Researcher: The target is a helix-turn-helix domain-containing protein from Paraburkholderia: MGIGDRLKEERVRLGYTQPDFAALVGASKSSLIRWEAGTKSPDIAHLAEWSTVGLDVLYVATGTRSQPLESTLTKEEEVLLDNYRHSAPEDQAVVRRTASAVAKPRKRSSAA

The starting nanobody, numbered sequentially along its chain, is: EVQLVESGGGLVQAGGSLRLSCVASGITIANSPMAWYRQPPGNERDWVATITPSKTSYADSVKGRFTVSRDNAKNTLYLQMNSLEPEDTATYYCWDFRRRIWGQGTLVTVSS

Modeller: Every structure and every change in binding discussed here is a computed prediction, not a measurement.

Researcher: What does P33L do in the binder's CDR1?

Modeller: P33L is predicted to impair binding, so the starting design remains the template. Proline rests against target L24 and V53, whereas leucine only grazes those two and target T52. The compact ring probably fits this helical surface better than a longer, branched chain. A salt bridge appears between binder K55 and target E49, but it evidently does not compensate.

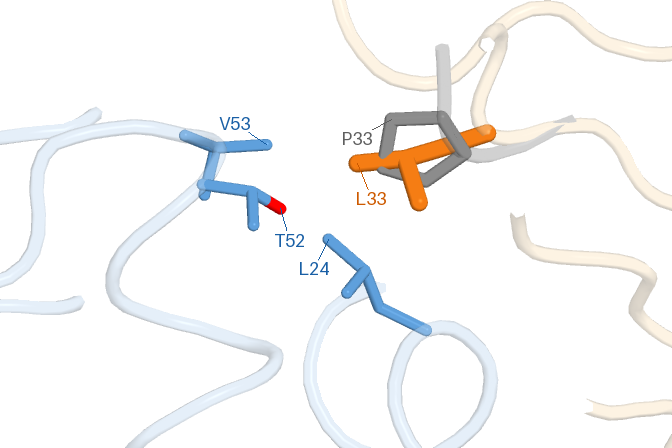
P33L beside target L24, T52 and V53, with the old side chain in gray, the new one in orange and target residues in blue. Dashes in these pictures mark polar contacts in a single prediction; some don't hold up in repeat predictions, and the text doesn't count them.

Researcher: How does T50M in CDR2 fare?

Modeller: The calculation strongly disfavors T50M. Threonine hydrogen-bonds to the backbone of target A23 and lies against target L24. With methionine, the complex has no reliable predicted arrangement. My inference is that a position this close to the target's backbone needs a short side chain, and methionine also gives up the hydroxyl.

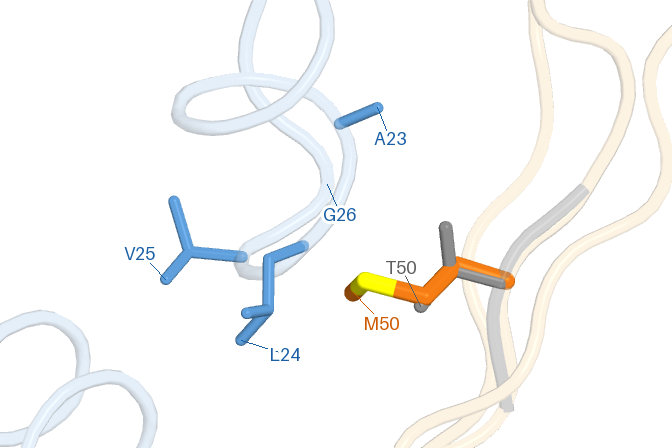
T50M laid onto the template's pose, with target A23, L24, V25 and G26.

Researcher: And R100L in CDR3?

Modeller: R100L is predicted to be neutral and is not kept. Arginine touches target Y16 and donates a hydrogen bond to the backbone of target L14. Leucine retains only the Y16 contact, and binder S57 also loses touch with target G26. The hydrogen bond seems dispensable, at least when a nonpolar side chain still lies against the tyrosine.

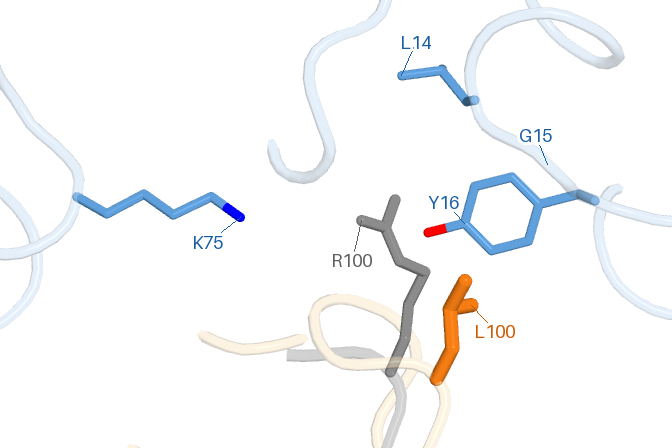
R100L with target L14, G15, Y16 and K75.

Researcher: What happens with F97L, in the same loop?

Modeller: F97L brings a large predicted loss. Phenylalanine covers target D20, A23 and L24 along a helix, while its backbone hydrogen-bonds to target Y16. The leucine variant cannot be placed on the target with confidence. Leucine is hydrophobic too, so the ring's size and flat shape may be what matters.

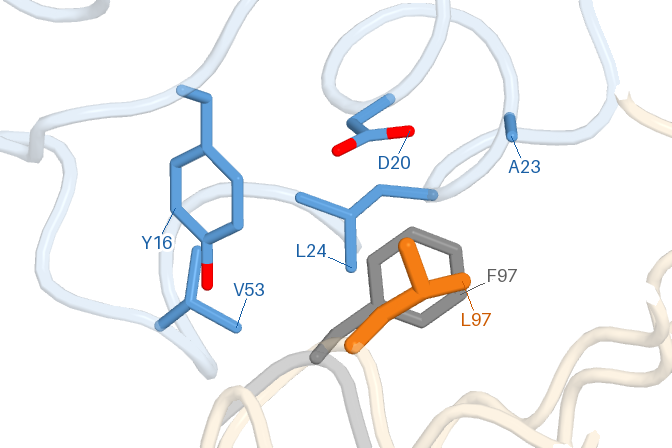
F97L with target Y16, D20, A23, L24 and V53.

Researcher: What about an aromatic residue at binder position 50, T50F?

Modeller: T50F is expected to hurt badly. Phenylalanine cannot reproduce threonine's hydrogen bond to the backbone of target A23, and no dependable binding geometry emerges. The ring is probably too bulky for the space beside target L24.

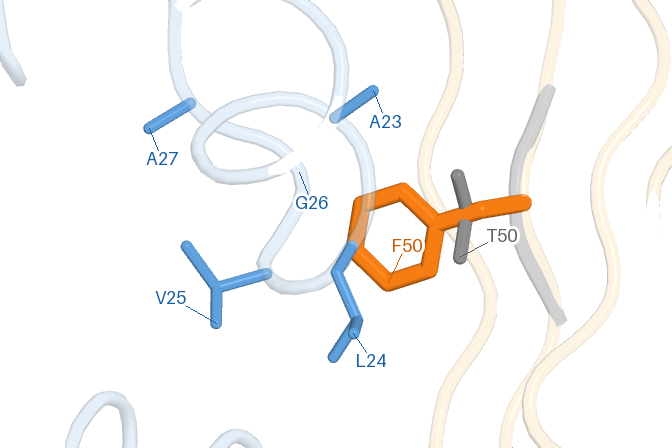
T50F superposed on the template's pose, with target A23, L24, V25, G26 and A27.

Researcher: How does T52Y in the binder's CDR2 compare with the template?

Modeller: It is predicted to impair binding severely. Binder T52 both touches target E49 and hydrogen-bonds to it, while the tyrosine variant's placement is too uncertain to assign contacts. Tyrosine also has a hydroxyl, but carries it much farther from the backbone, which plausibly spoils such a short-range interaction.

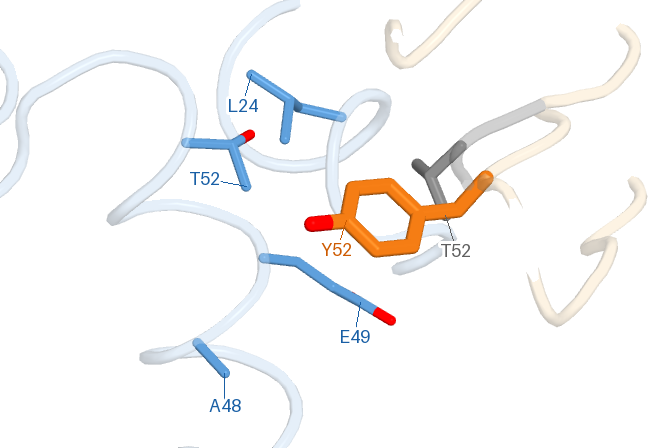
Binder T52Y with target L24, A48, E49 and T52.

Researcher: What does a different ring do, as in F97H?

Modeller: F97H is strongly disfavored by the calculation. No convincing pose replaces the one in which phenylalanine meets target D20, A23 and L24. Histidine is flat and aromatic, but smaller and more polar, so it is presumably a poor partner for the alanine and leucine there.

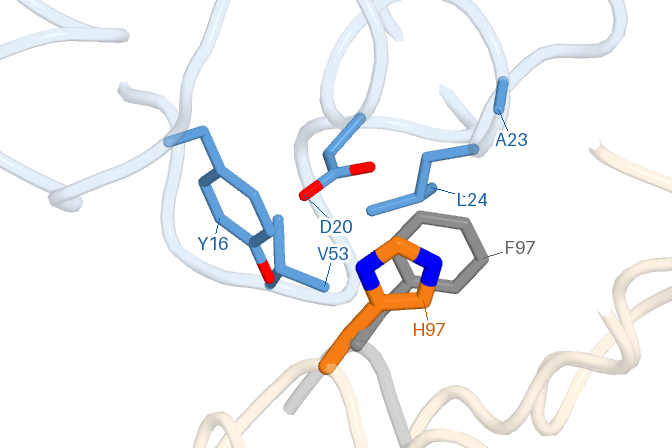
F97H with target Y16, D20, A23, L24 and V53.

Researcher: And I27S in CDR1?

Modeller: I27S leaves predicted binding about the same, and the template stays. Neither isoleucine nor serine makes a lasting contact with the target, which fits that result. Elsewhere, binder R100 picks up a contact with target G15 and binder S57 loses one with target G26, with no evident net effect.

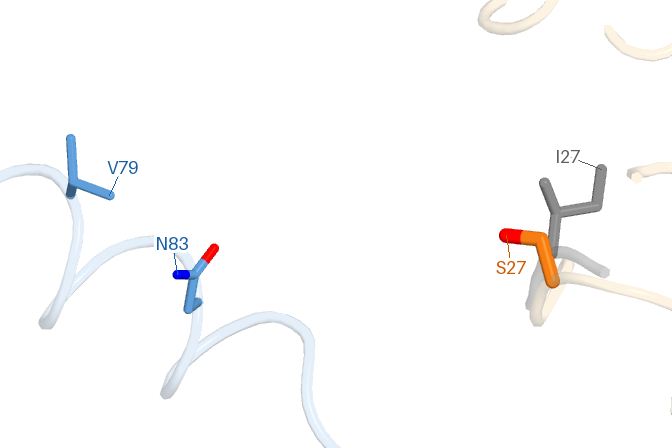
I27S with target V79 and N83.

Researcher: K55D reverses a charge in CDR2. What follows?

Modeller: K55D is predicted to be deleterious. Lysine donates a hydrogen bond to the backbone of target V25. Aspartate loses that bond and only brushes target E49. Bringing a negative charge near that glutamate may add to the cost of the missing bond.

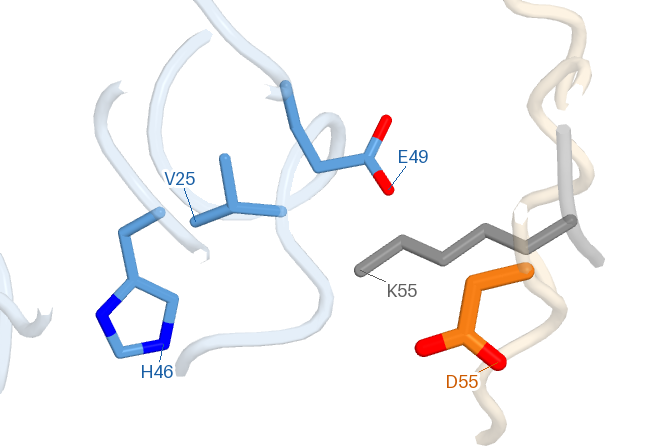
K55D with target V25, H46 and E49.

Researcher: What about S57Y, also in CDR2?

Modeller: S57Y is predicted to improve binding, and this variant becomes the template. Serine touches only target G26. Tyrosine lies across target V25 and G26 and hydrogen-bonds to target E49. Glycine leaves the backbone exposed, which likely suits a flat ring, and the hydroxyl at the ring's tip can reach the glutamate. The gain comes even though binder K55 loses its bond to target V25 and binder F97 its contact with target D20.

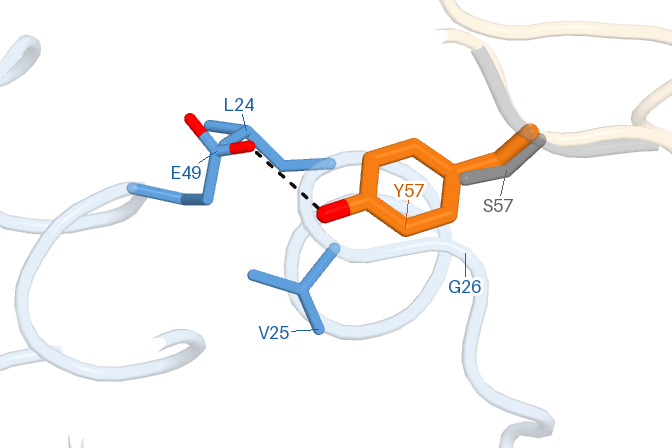
S57Y with target L24, V25, G26 and E49.

Researcher: On that template, what does T28S in CDR1 do?

Modeller: The calculation is essentially indifferent to T28S, so threonine stays. Neither residue engages the target steadily, and removing a methyl group here has no apparent consequence for the interface.

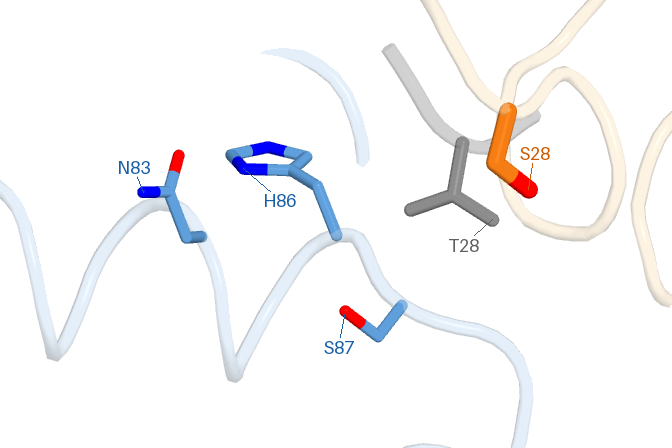
T28S with target N83, H86 and S87.

Researcher: How does a polar replacement, T50N, turn out?

Modeller: T50N gives a large predicted loss. Asparagine keeps the hydrogen bond to the backbone of target A23 and adds one to the backbone of target L24, but threonine's nonpolar contact with L24 is gone. The contacts alone hardly explain a loss this size. Possibly the close fit of a small, branched side chain counts for more than an extra hydrogen bond.

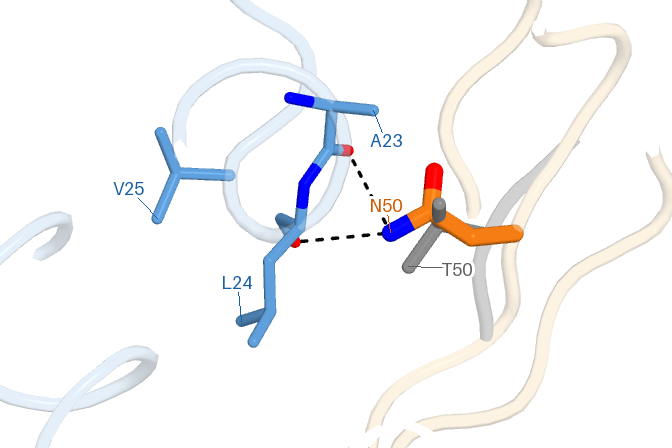
T50N with target A23, L24 and V25.

Researcher: And T50F, now that the binder carries Y57?

Modeller: T50F is again strongly disfavored. Threonine's contacts with target A23 and L24 give way to a complex with no trustworthy pose. The tyrosine evidently does nothing to make a ring acceptable at position 50.

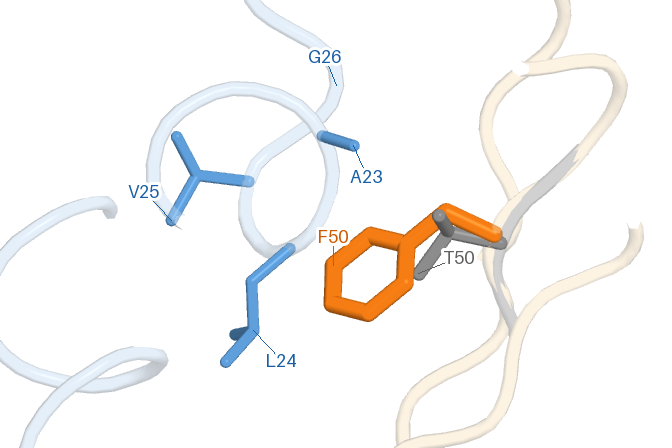
T50F overlaid on the template's pose, with target A23, L24, V25 and G26.

Researcher: What is the result for F97M?

Modeller: F97M is expected to hurt a great deal. Methionine nevertheless keeps the backbone hydrogen bond to target Y16 and the contacts with target A23 and L24. Elsewhere, binder W95 comes against target D20, while binder R98 loses a hydrogen bond to the backbone of target T52. That loss may contribute, and a flexible chain may cover the same residues less snugly than a rigid ring, but the contacts do not settle it.

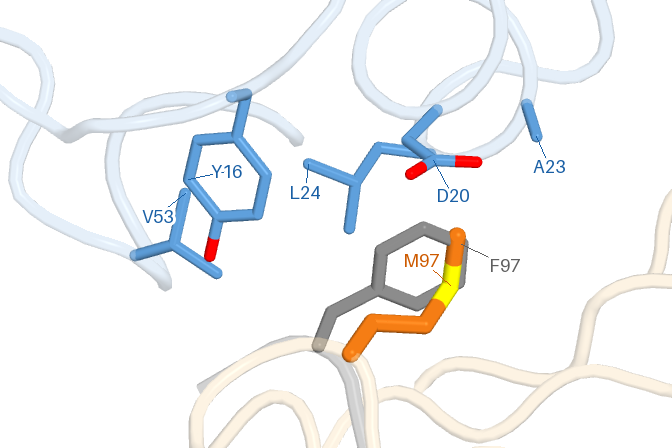
F97M with target Y16, D20, A23, L24 and V53.

Researcher: And F97K?

Modeller: F97K is predicted to be highly deleterious, and the variant has no well-defined position on the target. In phenylalanine's place, lysine would bring a charge against nonpolar target A23 and L24, which is probably costly. Any attraction to nearby target D20 appears insufficient to offset losing the ring.

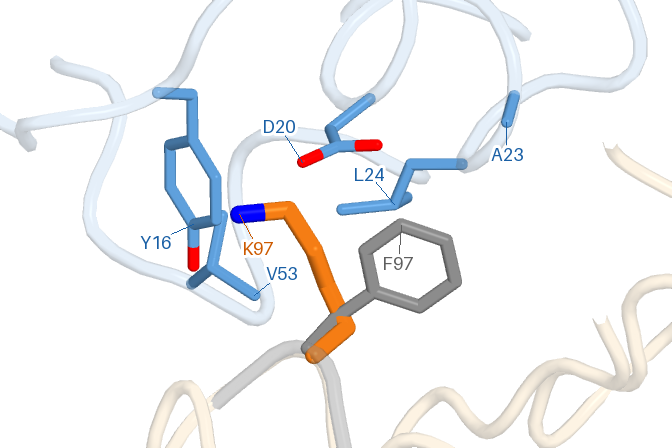
F97K laid onto the template's pose, with target Y16, D20, A23, L24 and V53.

Researcher: What does R100Q do?

Modeller: R100Q is favored by the calculation and joins S57Y in the template. Like arginine, glutamine hydrogen-bonds to the backbone of target L14 and rests on target Y16, so the contacts do not explain the gain. Perhaps a shorter, uncharged chain makes the same interactions at less cost. That would fit the neutral result for leucine, which sheds the charge but also the bond.

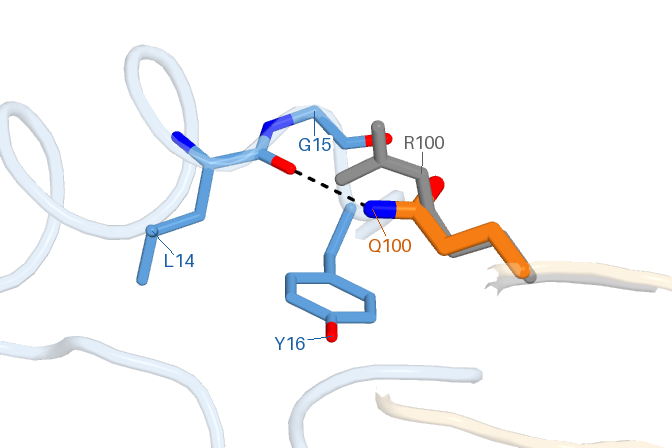
R100Q with target L14, G15 and Y16.

Researcher: How about S54F in CDR2?

Modeller: S54F is expected to help, and it is carried forward too. Serine's hydrogen bond to target E49 is exchanged for a ring lying against target A48, E49 and T52. Binder P33 also gains a contact with target T52. Covering this stretch of helix seems worth more than the bond, perhaps because binder T52 and Y57 still supply the glutamate with polar partners.

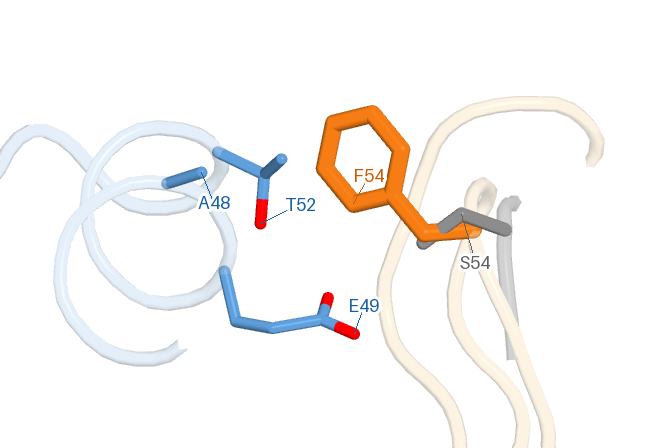
S54F with target A48, E49 and T52.

Researcher: With that in place, what does P33V do?

Modeller: P33V gives a predicted loss. Proline touches target L24, T52 and V53, while valine keeps only L24 and V53. Binder F97 regains its contact with target D20, without making up the difference. Since leucine is disfavored here as well, proline's shape or its restraint on the loop probably matters more than hydrophobicity alone.

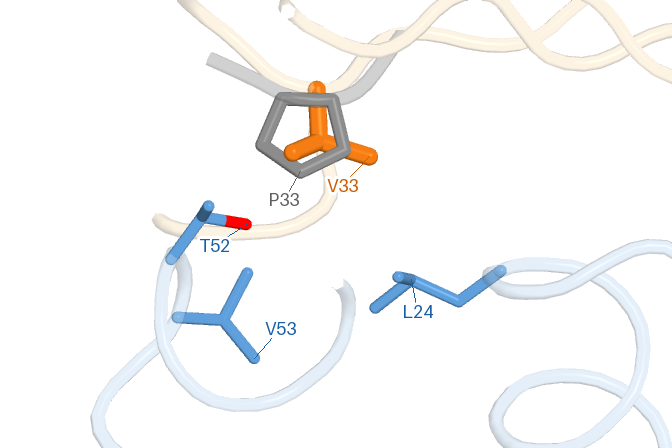
P33V with target L24, T52 and V53.

Researcher: And Y57L?

Modeller: Y57L is predicted to impair binding greatly, so tyrosine stays. Leucine still meets target V25 and G26, but loses both the contact and the hydrogen bond with target E49. The binder shifts on the target, and its P53 comes against target T52. This suggests that tyrosine helps set the orientation by spanning from G26 to E49, though the mutation does not separate the ring's role from the hydroxyl's.

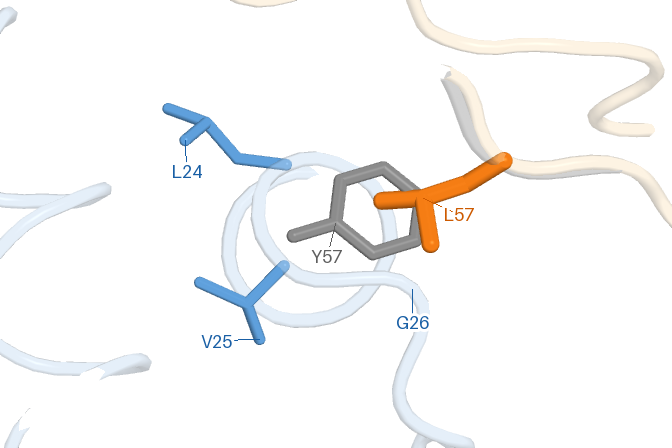
Y57L with target L24, V25 and G26, the old binder laid onto the new pose.

Researcher: Which design comes out best overall?

Modeller: The S54F/S57Y/R100Q variant, which has a large predicted gain over the start and a confidently modelled interface. Its sequence is: EVQLVESGGGLVQAGGSLRLSCVASGITIANSPMAWYRQPPGNERDWVATITPFKTYYADSVKGRFTVSRDNAKNTLYLQMNSLEPEDTATYYCWDFRRQIWGQGTLVTVSS

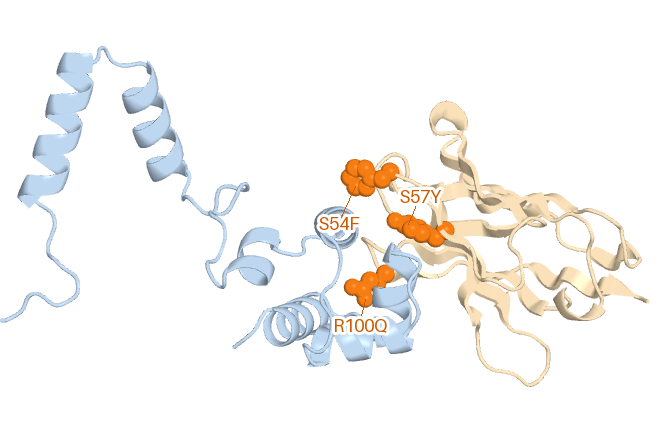
The whole final complex, with the target in pale blue, the binder in pale orange and the side chains of S54F/S57Y/R100Q as orange spheres.

Researcher: What does this target want from a binder?

Modeller: The predictions favor a close fit around target A23 and L24. That means phenylalanine at binder position 97 and threonine at 50, where every replacement tried is strongly disfavored, along with proline at 33 against target L24, T52 and V53. In the binder's framework, Y37 hydrogen-bonds to target D20 and W47 lies on target A23 and G26, although no variant tests either.

Around target E49, the calculation favors hydroxyl groups and aromatic rings together: a small threonine at binder position 52, a tyrosine at 57 that also covers target V25 and G26, and a phenylalanine at 54 against the helix. At binder position 100 it prefers glutamine, an uncharged donor to the backbone of target L14. Binder R98 adds a bond to the backbone of target T52, while the mutations at binder positions 27 and 28 make little predicted difference.

The predictions argue against larger side chains at binder positions 50 and 52, aspartate at 55, leucine or valine at 33, and giving up the tyrosine at 57 or the phenylalanine at 97, even for a residue that touches much the same surface.